Q: A tyrosine on one of the target's helices lies against the CDR2 loop of a nanobody. That target is a DjlA N-terminal domain-containing co-chaperone from Cyanophyceae.

Target sequence: MSSGKSLQTTKYAEYKYNITAPVDFDVAVKYGGALMAIAGADGDLAEKEFQWYVDEQQLLIVDSQEYIETLRKFDWKNANIEELLSGISYDFPMNFRRVMLYQAIKMSRADGTYQEKEKAAVALVLNH

Starting nanobody: EVQLVESGGGLVQAGGSLRLSCVASGIISDDTELAWYRQPPGNERDWVATIINDGTFYADSVKGRFTVSRDNAKNTLYLQMNSLEPEDTATYYCWDRDRYIWGQGTLVTVSS

Backbone model:
Amino acid sequence: MSSGKSLQTTKYAEYKYNITAPVDFDVAVKYGGALMAIAGADGDLAEKEFQWYVDEQQLLIVDSQEYIETLRKFDWKNANIEELLSGISYDFPMNFRRVMLYQAIKMSRADGTYQEKEKAAVALVLNH
Amino acid sequence: EVQLVESGGGLVQAGGSLRLSCVASGIISDDTELAWYRQPPGNERDWVATIINDGTFYADSVKGRFTVSRDNAKNTLYLQMNSLEPEDTATYYCWDRDRYIWGQGTLVTVSS
Repeated sequence: MSSGKSLQTTKYAEYKYNITAPVDFDVAVKYGGALMAIAGADGDLAEKEFQWYVDEQQLLIVDSQEYIETLRKFDWKNANIEELLSGISYDFPMNFRRVMLYQAIKMSRADGTYQEKEKAAVALVLNH
Repeated sequence: EVQLVESGGGLVQAGGSLRLSCVASGIISDDTELAWYRQPPGNERDWVATIINDGTFYADSVKGRFTVSRDNAKNTLYLQMNSLEPEDTATYYCWDRDRYIWGQGTLVTVSS
């Protein structure tokens, strides 16, 4: 049963990512989960990498606390990235894969593992 | 390696104004995403304002009263705070999101 929740988005979200409508909560969880699985593909997702994403969501989403706590509990290590990506709504930004790649790269820079994770993130995003 | 140093905090009466500065030791440019956060006493750090390129964005609680700006030639981020209220009392931090670097903070106290 779907949560039926929507996440209201900010002017920052419109400016940065061209997001102009609320995002379904369950779809957003699939997006964030896939991103964590991509960023953690080498088996390690550092706290600073996750914190980068948290800071981003606090700017993108009005009242982001429940979404962030849901993602903190998400089992990204065992996630099926292909299944998660297939469940993302077409109402998400037109180029959500480019946004996801951008965010994965920024997350890896926050931890200092930029070059290796950048290559892995590009491969994962492009092959899906 | 890049450092951010805030200044301009102090004691001000309600209704007053302050201008905060944040000087970066490295180059900032229009596409550097910079922000102000504040931490009220005993509370968590809250977002205040963000600037990237020509875009400026504000928390609802400060919209219309605070203005974020920058001078790239001086590697400096500014926060103009008008119509200050006691609830604005906090340590104010600047944040370089691209480099993941926080400043040390500057205390603003607004007395009633």

How should the mutations be read?

A: The tyrosine is the target's Y15, with numbering sequential along each chain rather than by an antibody scheme. Every mutation is in the nanobody, and each round is compared with the parent, the best design so far. All structures and binding changes are computed, not measured.

Q: Start with D54S+Y100E. In CDR2, D54 grazes the target's Y15, while Y100 in CDR3 rests on its K48, W52 and A110.

A: Computed binding drops sharply, and no reliable pose emerges. A charged glutamate may be a poor neighbour for the tryptophan and alanine, though D54S could contribute.

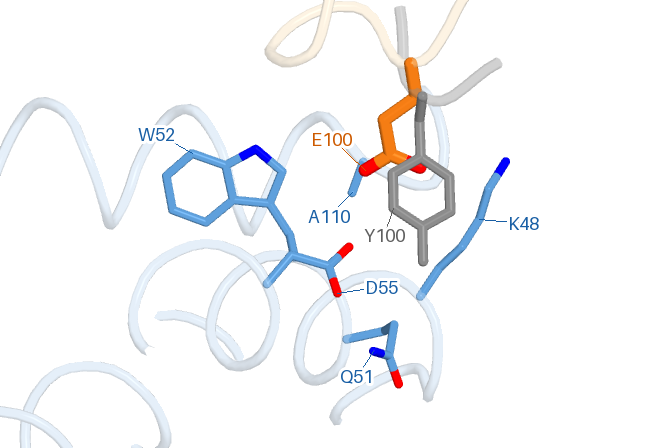
Y100E near the target's K48, W52 and A110, with the old side chain gray, the new one orange and target residues blue. These views use one predicted model apiece and draw its polar contacts as dashes; the description keeps to bonds found in a majority of the models.

Q: What about E33M+D54S+Y100E? The extra site, E33 in CDR1, hydrogen-bonds to the target's Y12 and forms a salt bridge with its K16.

A: This also ranks far worse, with no dependable placement. Methionine cannot make that salt bridge, but the other two mutations already fare badly without it.

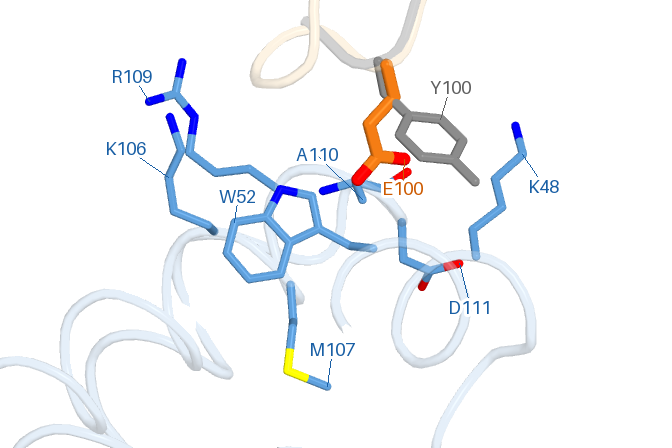
Y100E beside the target's W52, K106 and A110.

Q: And E33L+G55V? Alongside E33's polar contacts, the backbone of G55 in CDR2 hydrogen-bonds to the target's Y15.

A: Predicted binding is greatly reduced, and the pose is uncertain. Leucine offers no charge to the target's K16, and valine may strain a loop shaped around glycine.

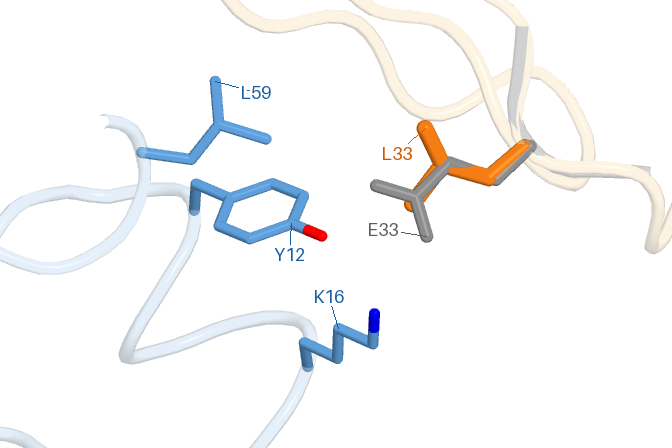
E33L with the target's Y12, K16 and L59.

Q: Next is I52L+G55K+Y100N. I52 and G55 make backbone hydrogen bonds to the target's Y15, which I52 also leans on, and Y100 covers its K48, W52 and A110.

A: It ranks better and becomes the parent. The binder's L52 and K55 both lie against Y15, and N100 keeps the contact with the target's W52. The binder's D98 loses its salt bridge to K106, but framework residues Y37 and R45 now engage the target's D55. That broader footing may explain the gain, with no single mutation isolated.

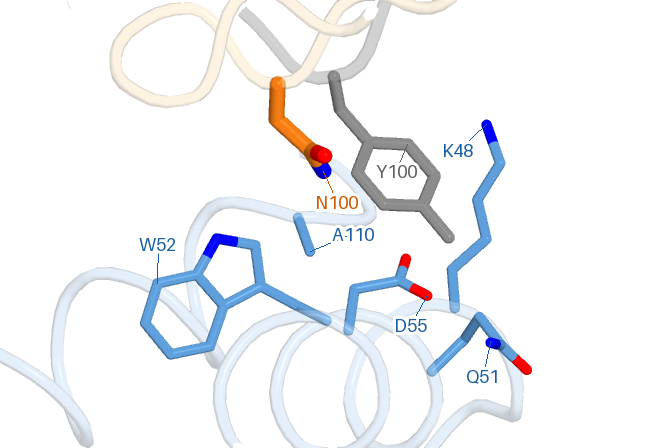
Y100N near the target's Q51, W52 and D55.

Q: How does L52I+R97H+N100Y fare? L52 touches the target's Y15 and N100 its W52. R97 in CDR3 pairs with its E56 and hydrogen-bonds to its Y17 and Y102.

A: It comes out far behind in the prediction, without a trustworthy pose. Histidine is shorter and mostly neutral, so it probably forfeits the salt bridge. The two reversions may also cost something.

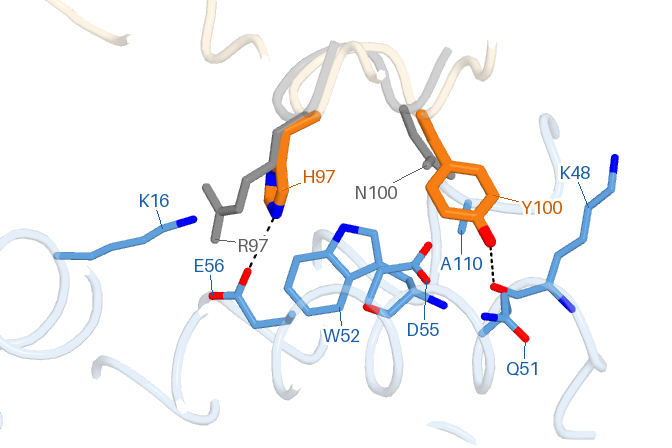
R97H+N100Y among the target's K16, W52, D55 and E56.

Q: Take F57M+D98N. F57 in CDR2 sits against the target's K11, Y12 and Y15, and D98 has a backbone hydrogen bond to its K106.

A: The pair is predicted to weaken binding severely, leaving the placement unresolved. Flexible methionine may not replace a flat ring between tyrosines, and asparagine removes a negative charge near the target's lysine.

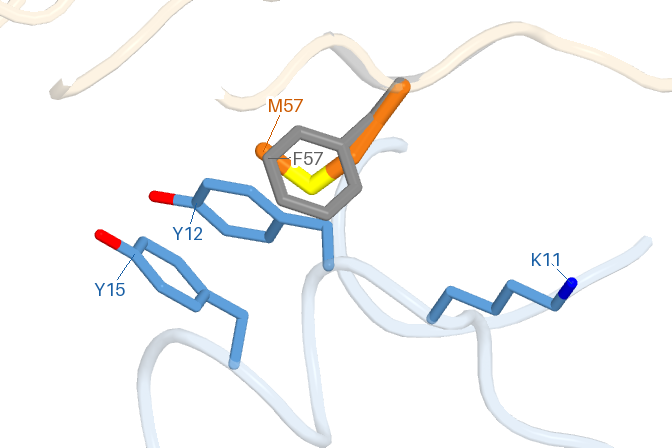
F57M against the target's K11, Y12 and Y15.

Q: What happens with L52I+F57N? Both old residues touch the target's Y15, and F57 also reaches its K11 and Y12.

A: Computed binding goes down. The nanobody shifts, N57 retains only Y15, and I52 just brushes the target's Y102. The binder's D31 picks up the target's K106 and R109, but Y37 and R45 let go of its D55. Losing the ring plausibly loosens the original pose.

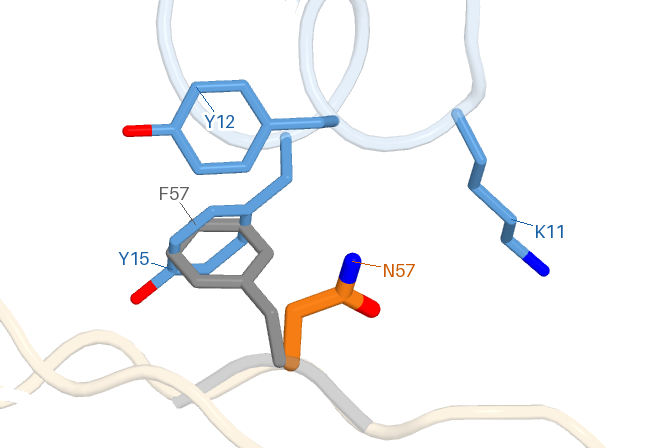
F57N with the target's K11, Y12 and Y15.

Q: And F57I+N100S, replacing that same ring and the asparagine on the target's W52?

A: It ranks worse. The pose moves, with I57 touching only the target's Y15 and S100 barely reaching its D55, which the binder's Y37 releases. Both replacements seem too small to preserve the old contacts.

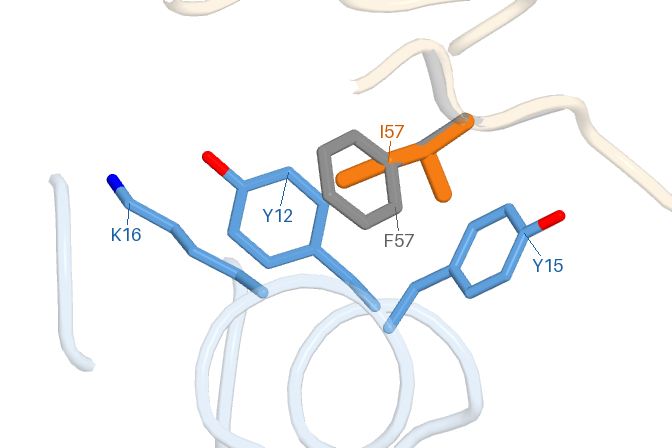
F57I near the target's Y12, Y15 and K16.

Q: Consider S29I+L52I. S29 in CDR1 has no stable contact, while L52 rests on the target's Y15.

A: The variant falls far behind in the prediction. I29 makes no lasting contact either, I52 moves onto the target's K16, and the shifted framework loses Y37's and R45's hold on D55. L52I is the likelier cause, although S29I could alter its own loop.

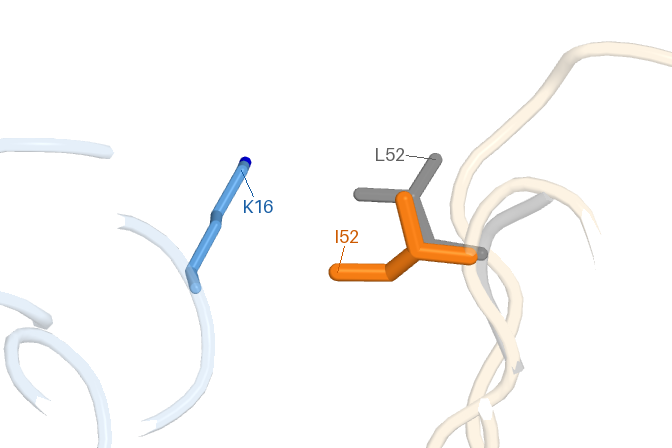
L52I beside the target's K16.

Q: What of L52F+N53T? L52 lies on the target's Y15, and its neighbour N53 hydrogen-bonds to it.

A: Predicted binding is much reduced, and no convincing pose remains. Phenylalanine may crowd the tyrosine, while threonine may fall short of the hydrogen bond.

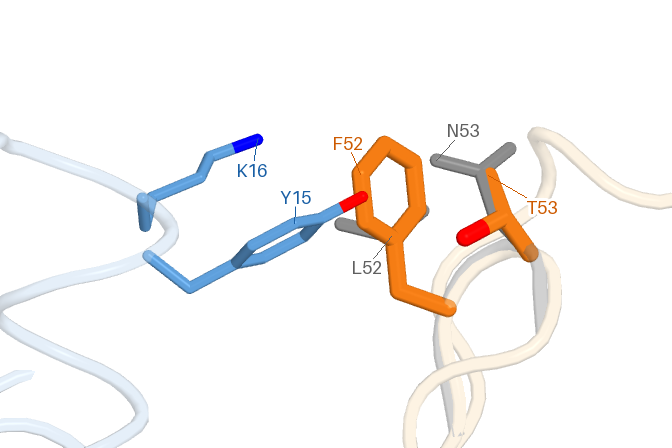
L52F+N53T by the target's Y15 and K16.

Q: Now E33W+F57I. Both old residues contact the target's Y12, with E33 also pairing with its K16 and F57 covering its K11 and Y15.

A: It ranks far worse and has no well-defined pose. Removing the charge pair and the ring together probably leaves this helix poorly held.

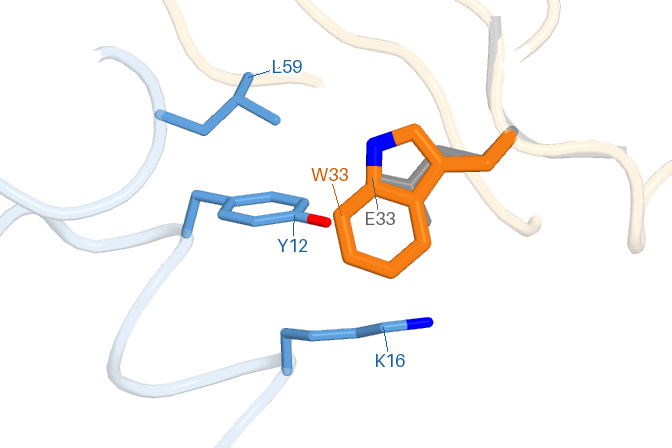
E33W near the target's Y12, K16 and L59.

Q: How about F57H+D98Y+N100T? The old residues meet the target's K11, Y12 and Y15, its K106, and its W52, respectively.

A: Computed binding goes down steeply, with the placement in doubt. Histidine is smaller and more polar than phenylalanine, which may suit the tyrosines less, but the CDR3 mutations could matter as much.

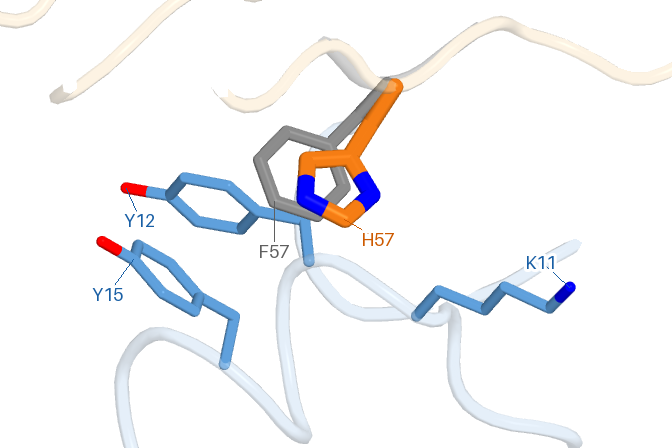
F57H against the target's K11, Y12 and Y15.

Q: Then L52I+F57L+D98P? L52 and F57 share the target's Y15, and D98's backbone bonds to its K106.

A: These are predicted to weaken binding greatly, and no credible pose appears. Leucine lacks the flat face of a ring, and proline may distort the CDR3 backbone.

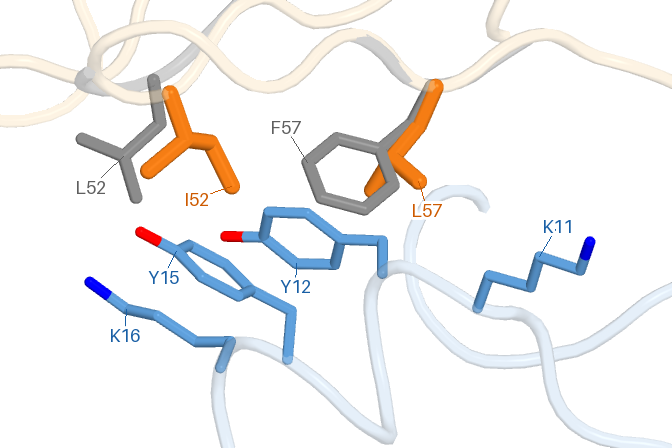
F57L+L52I with the target's K11, Y12, Y15 and K16.

Q: What does L52E+K55W+R97L do? L52 and K55 flank the target's Y15, while R97 engages its E56, Y17 and Y102.

A: It ranks far worse, lacking a reliable pose. Leucine cannot pair with E56, and a new charge and a bulky ring may disturb the packing around Y15.

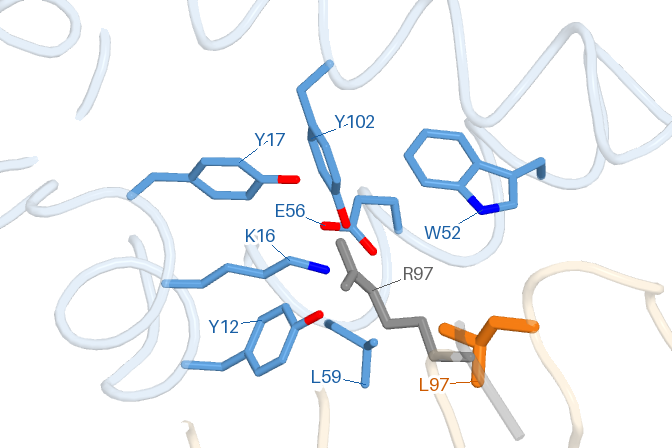
R97L among the target's Y17, E56 and Y102.

Q: And N53D+R97K? N53 hydrogen-bonds to the target's Y15. R97 bonds to its E56, Y17 and Y102, close to the like charge of its K16.

A: Predicted binding is improved, making this the parent. D53 keeps the bond to Y15. K97 gives up Y17 but retains E56 and Y102, and lies along the target's W52 and L59. Either that packing or aspartate's strength as a hydrogen-bond acceptor could explain the gain.

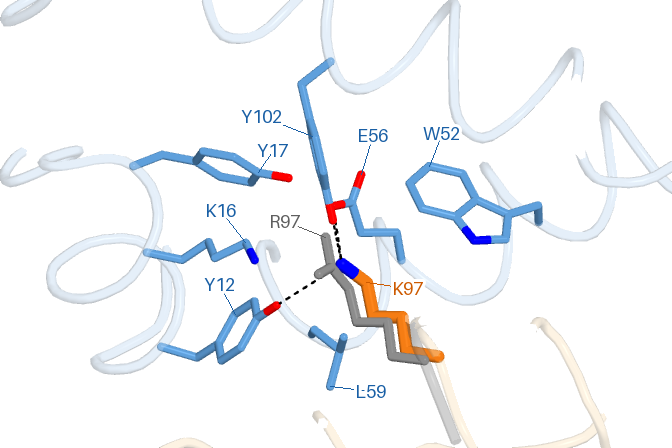
R97K with the target's W52, E56, L59 and Y102.

Q: What about T50I+L52V? In CDR2, T50 touches the target's Y12 and L52 its Y15.

A: The pair comes out ahead in the prediction and is carried forward. I50 spans Y12 and the target's L59, while V52 stays on Y15. The binder's Y37 also reaches L59, and D46 meets the target's Q58. Fuller hydrophobic packing is a plausible reason. The contacts do not explain why valine fits here when variants with the similar isoleucine fell behind.

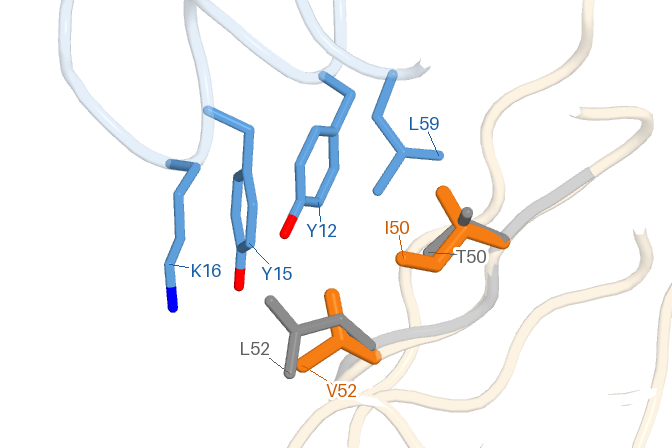
T50I+L52V against the target's Y12, Y15 and L59.

Q: How does K97N+N100Y turn out? K97 pairs with the target's E56 and lies on its L59, and N100 touches its W52.

A: Computed binding goes far down, with no settled pose. Asparagine lacks lysine's reach and charge, which probably matters, though the restored tyrosine may also fit poorly.

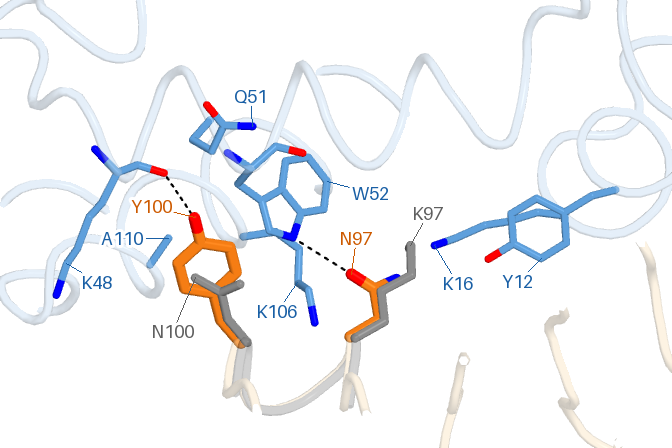
K97N+N100Y near the target's K16, W52 and K106.

Q: And F57Y+K97R? F57 covers the target's K11, Y12 and Y15, and K97 contacts its E56 and L59.

A: Predicted binding is essentially unchanged, so the parent stays. Y57 keeps the same partners. R97 holds E56 and trades L59 for hydrogen bonds to the target's Y17 and Y102. Preserving both ring and charge appears sufficient, although opposing effects could cancel.

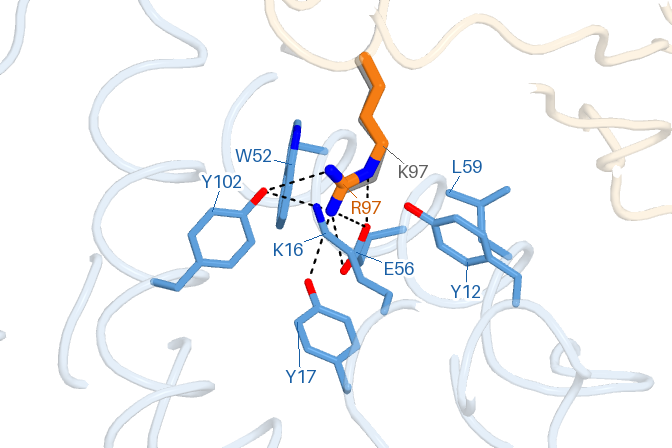
K97R with the target's Y17, E56, L59 and Y102.

Q: Which design is best overall?

A: The one carrying T50I+I52V+N53D+G55K+R97K+Y100N. It ranks far better than the start, and its interface is predicted with confidence.

Final sequence: EVQLVESGGGLVQAGGSLRLSCVASGIISDDTELAWYRQPPGNERDWVAIIVDDKTFYADSVKGRFTVSRDNAKNTLYLQMNSLEPEDTATYYCWDKDRNIWGQGTLVTVSS

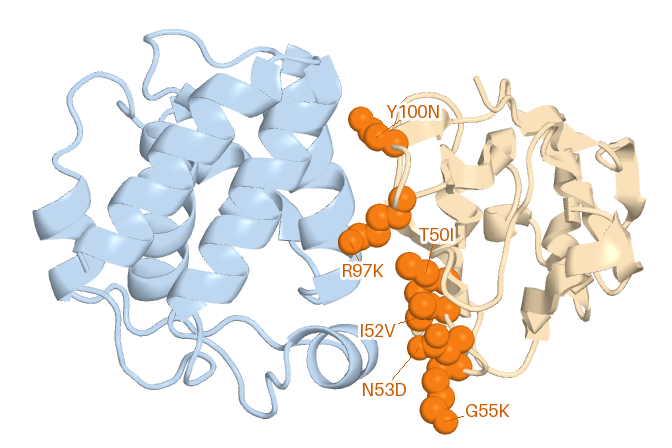
The final complex, with the target pale blue, the nanobody pale orange and side chains that differ from the start as orange spheres.

Q: So what does this target want from a binder?

A: The predictions favor surrounding the target's Y12 and Y15. That means phenylalanine or tyrosine at binder position 57, isoleucine at 50 reaching toward the target's L59, and valine or leucine at 52. A hydrogen-bond acceptor at 53 and lysine at 55 complete the contact with Y15.

They also favor glutamate at 33 for the target's K16, lysine or arginine at 97 for its E56, and asparagine at 100 against its W52, with D98 kept near its K106. The nanobody's Y37, R45, D46 and W47 extend the interface over the target's D55, Q58 and L59.

Since mutations always come in groups, individual preferences remain inferences. The predictions argue against removing the charge at 33 or 97, replacing the six-membered ring at 57, putting a bulky or charged residue at 52, or shifting the framework off the target's D55.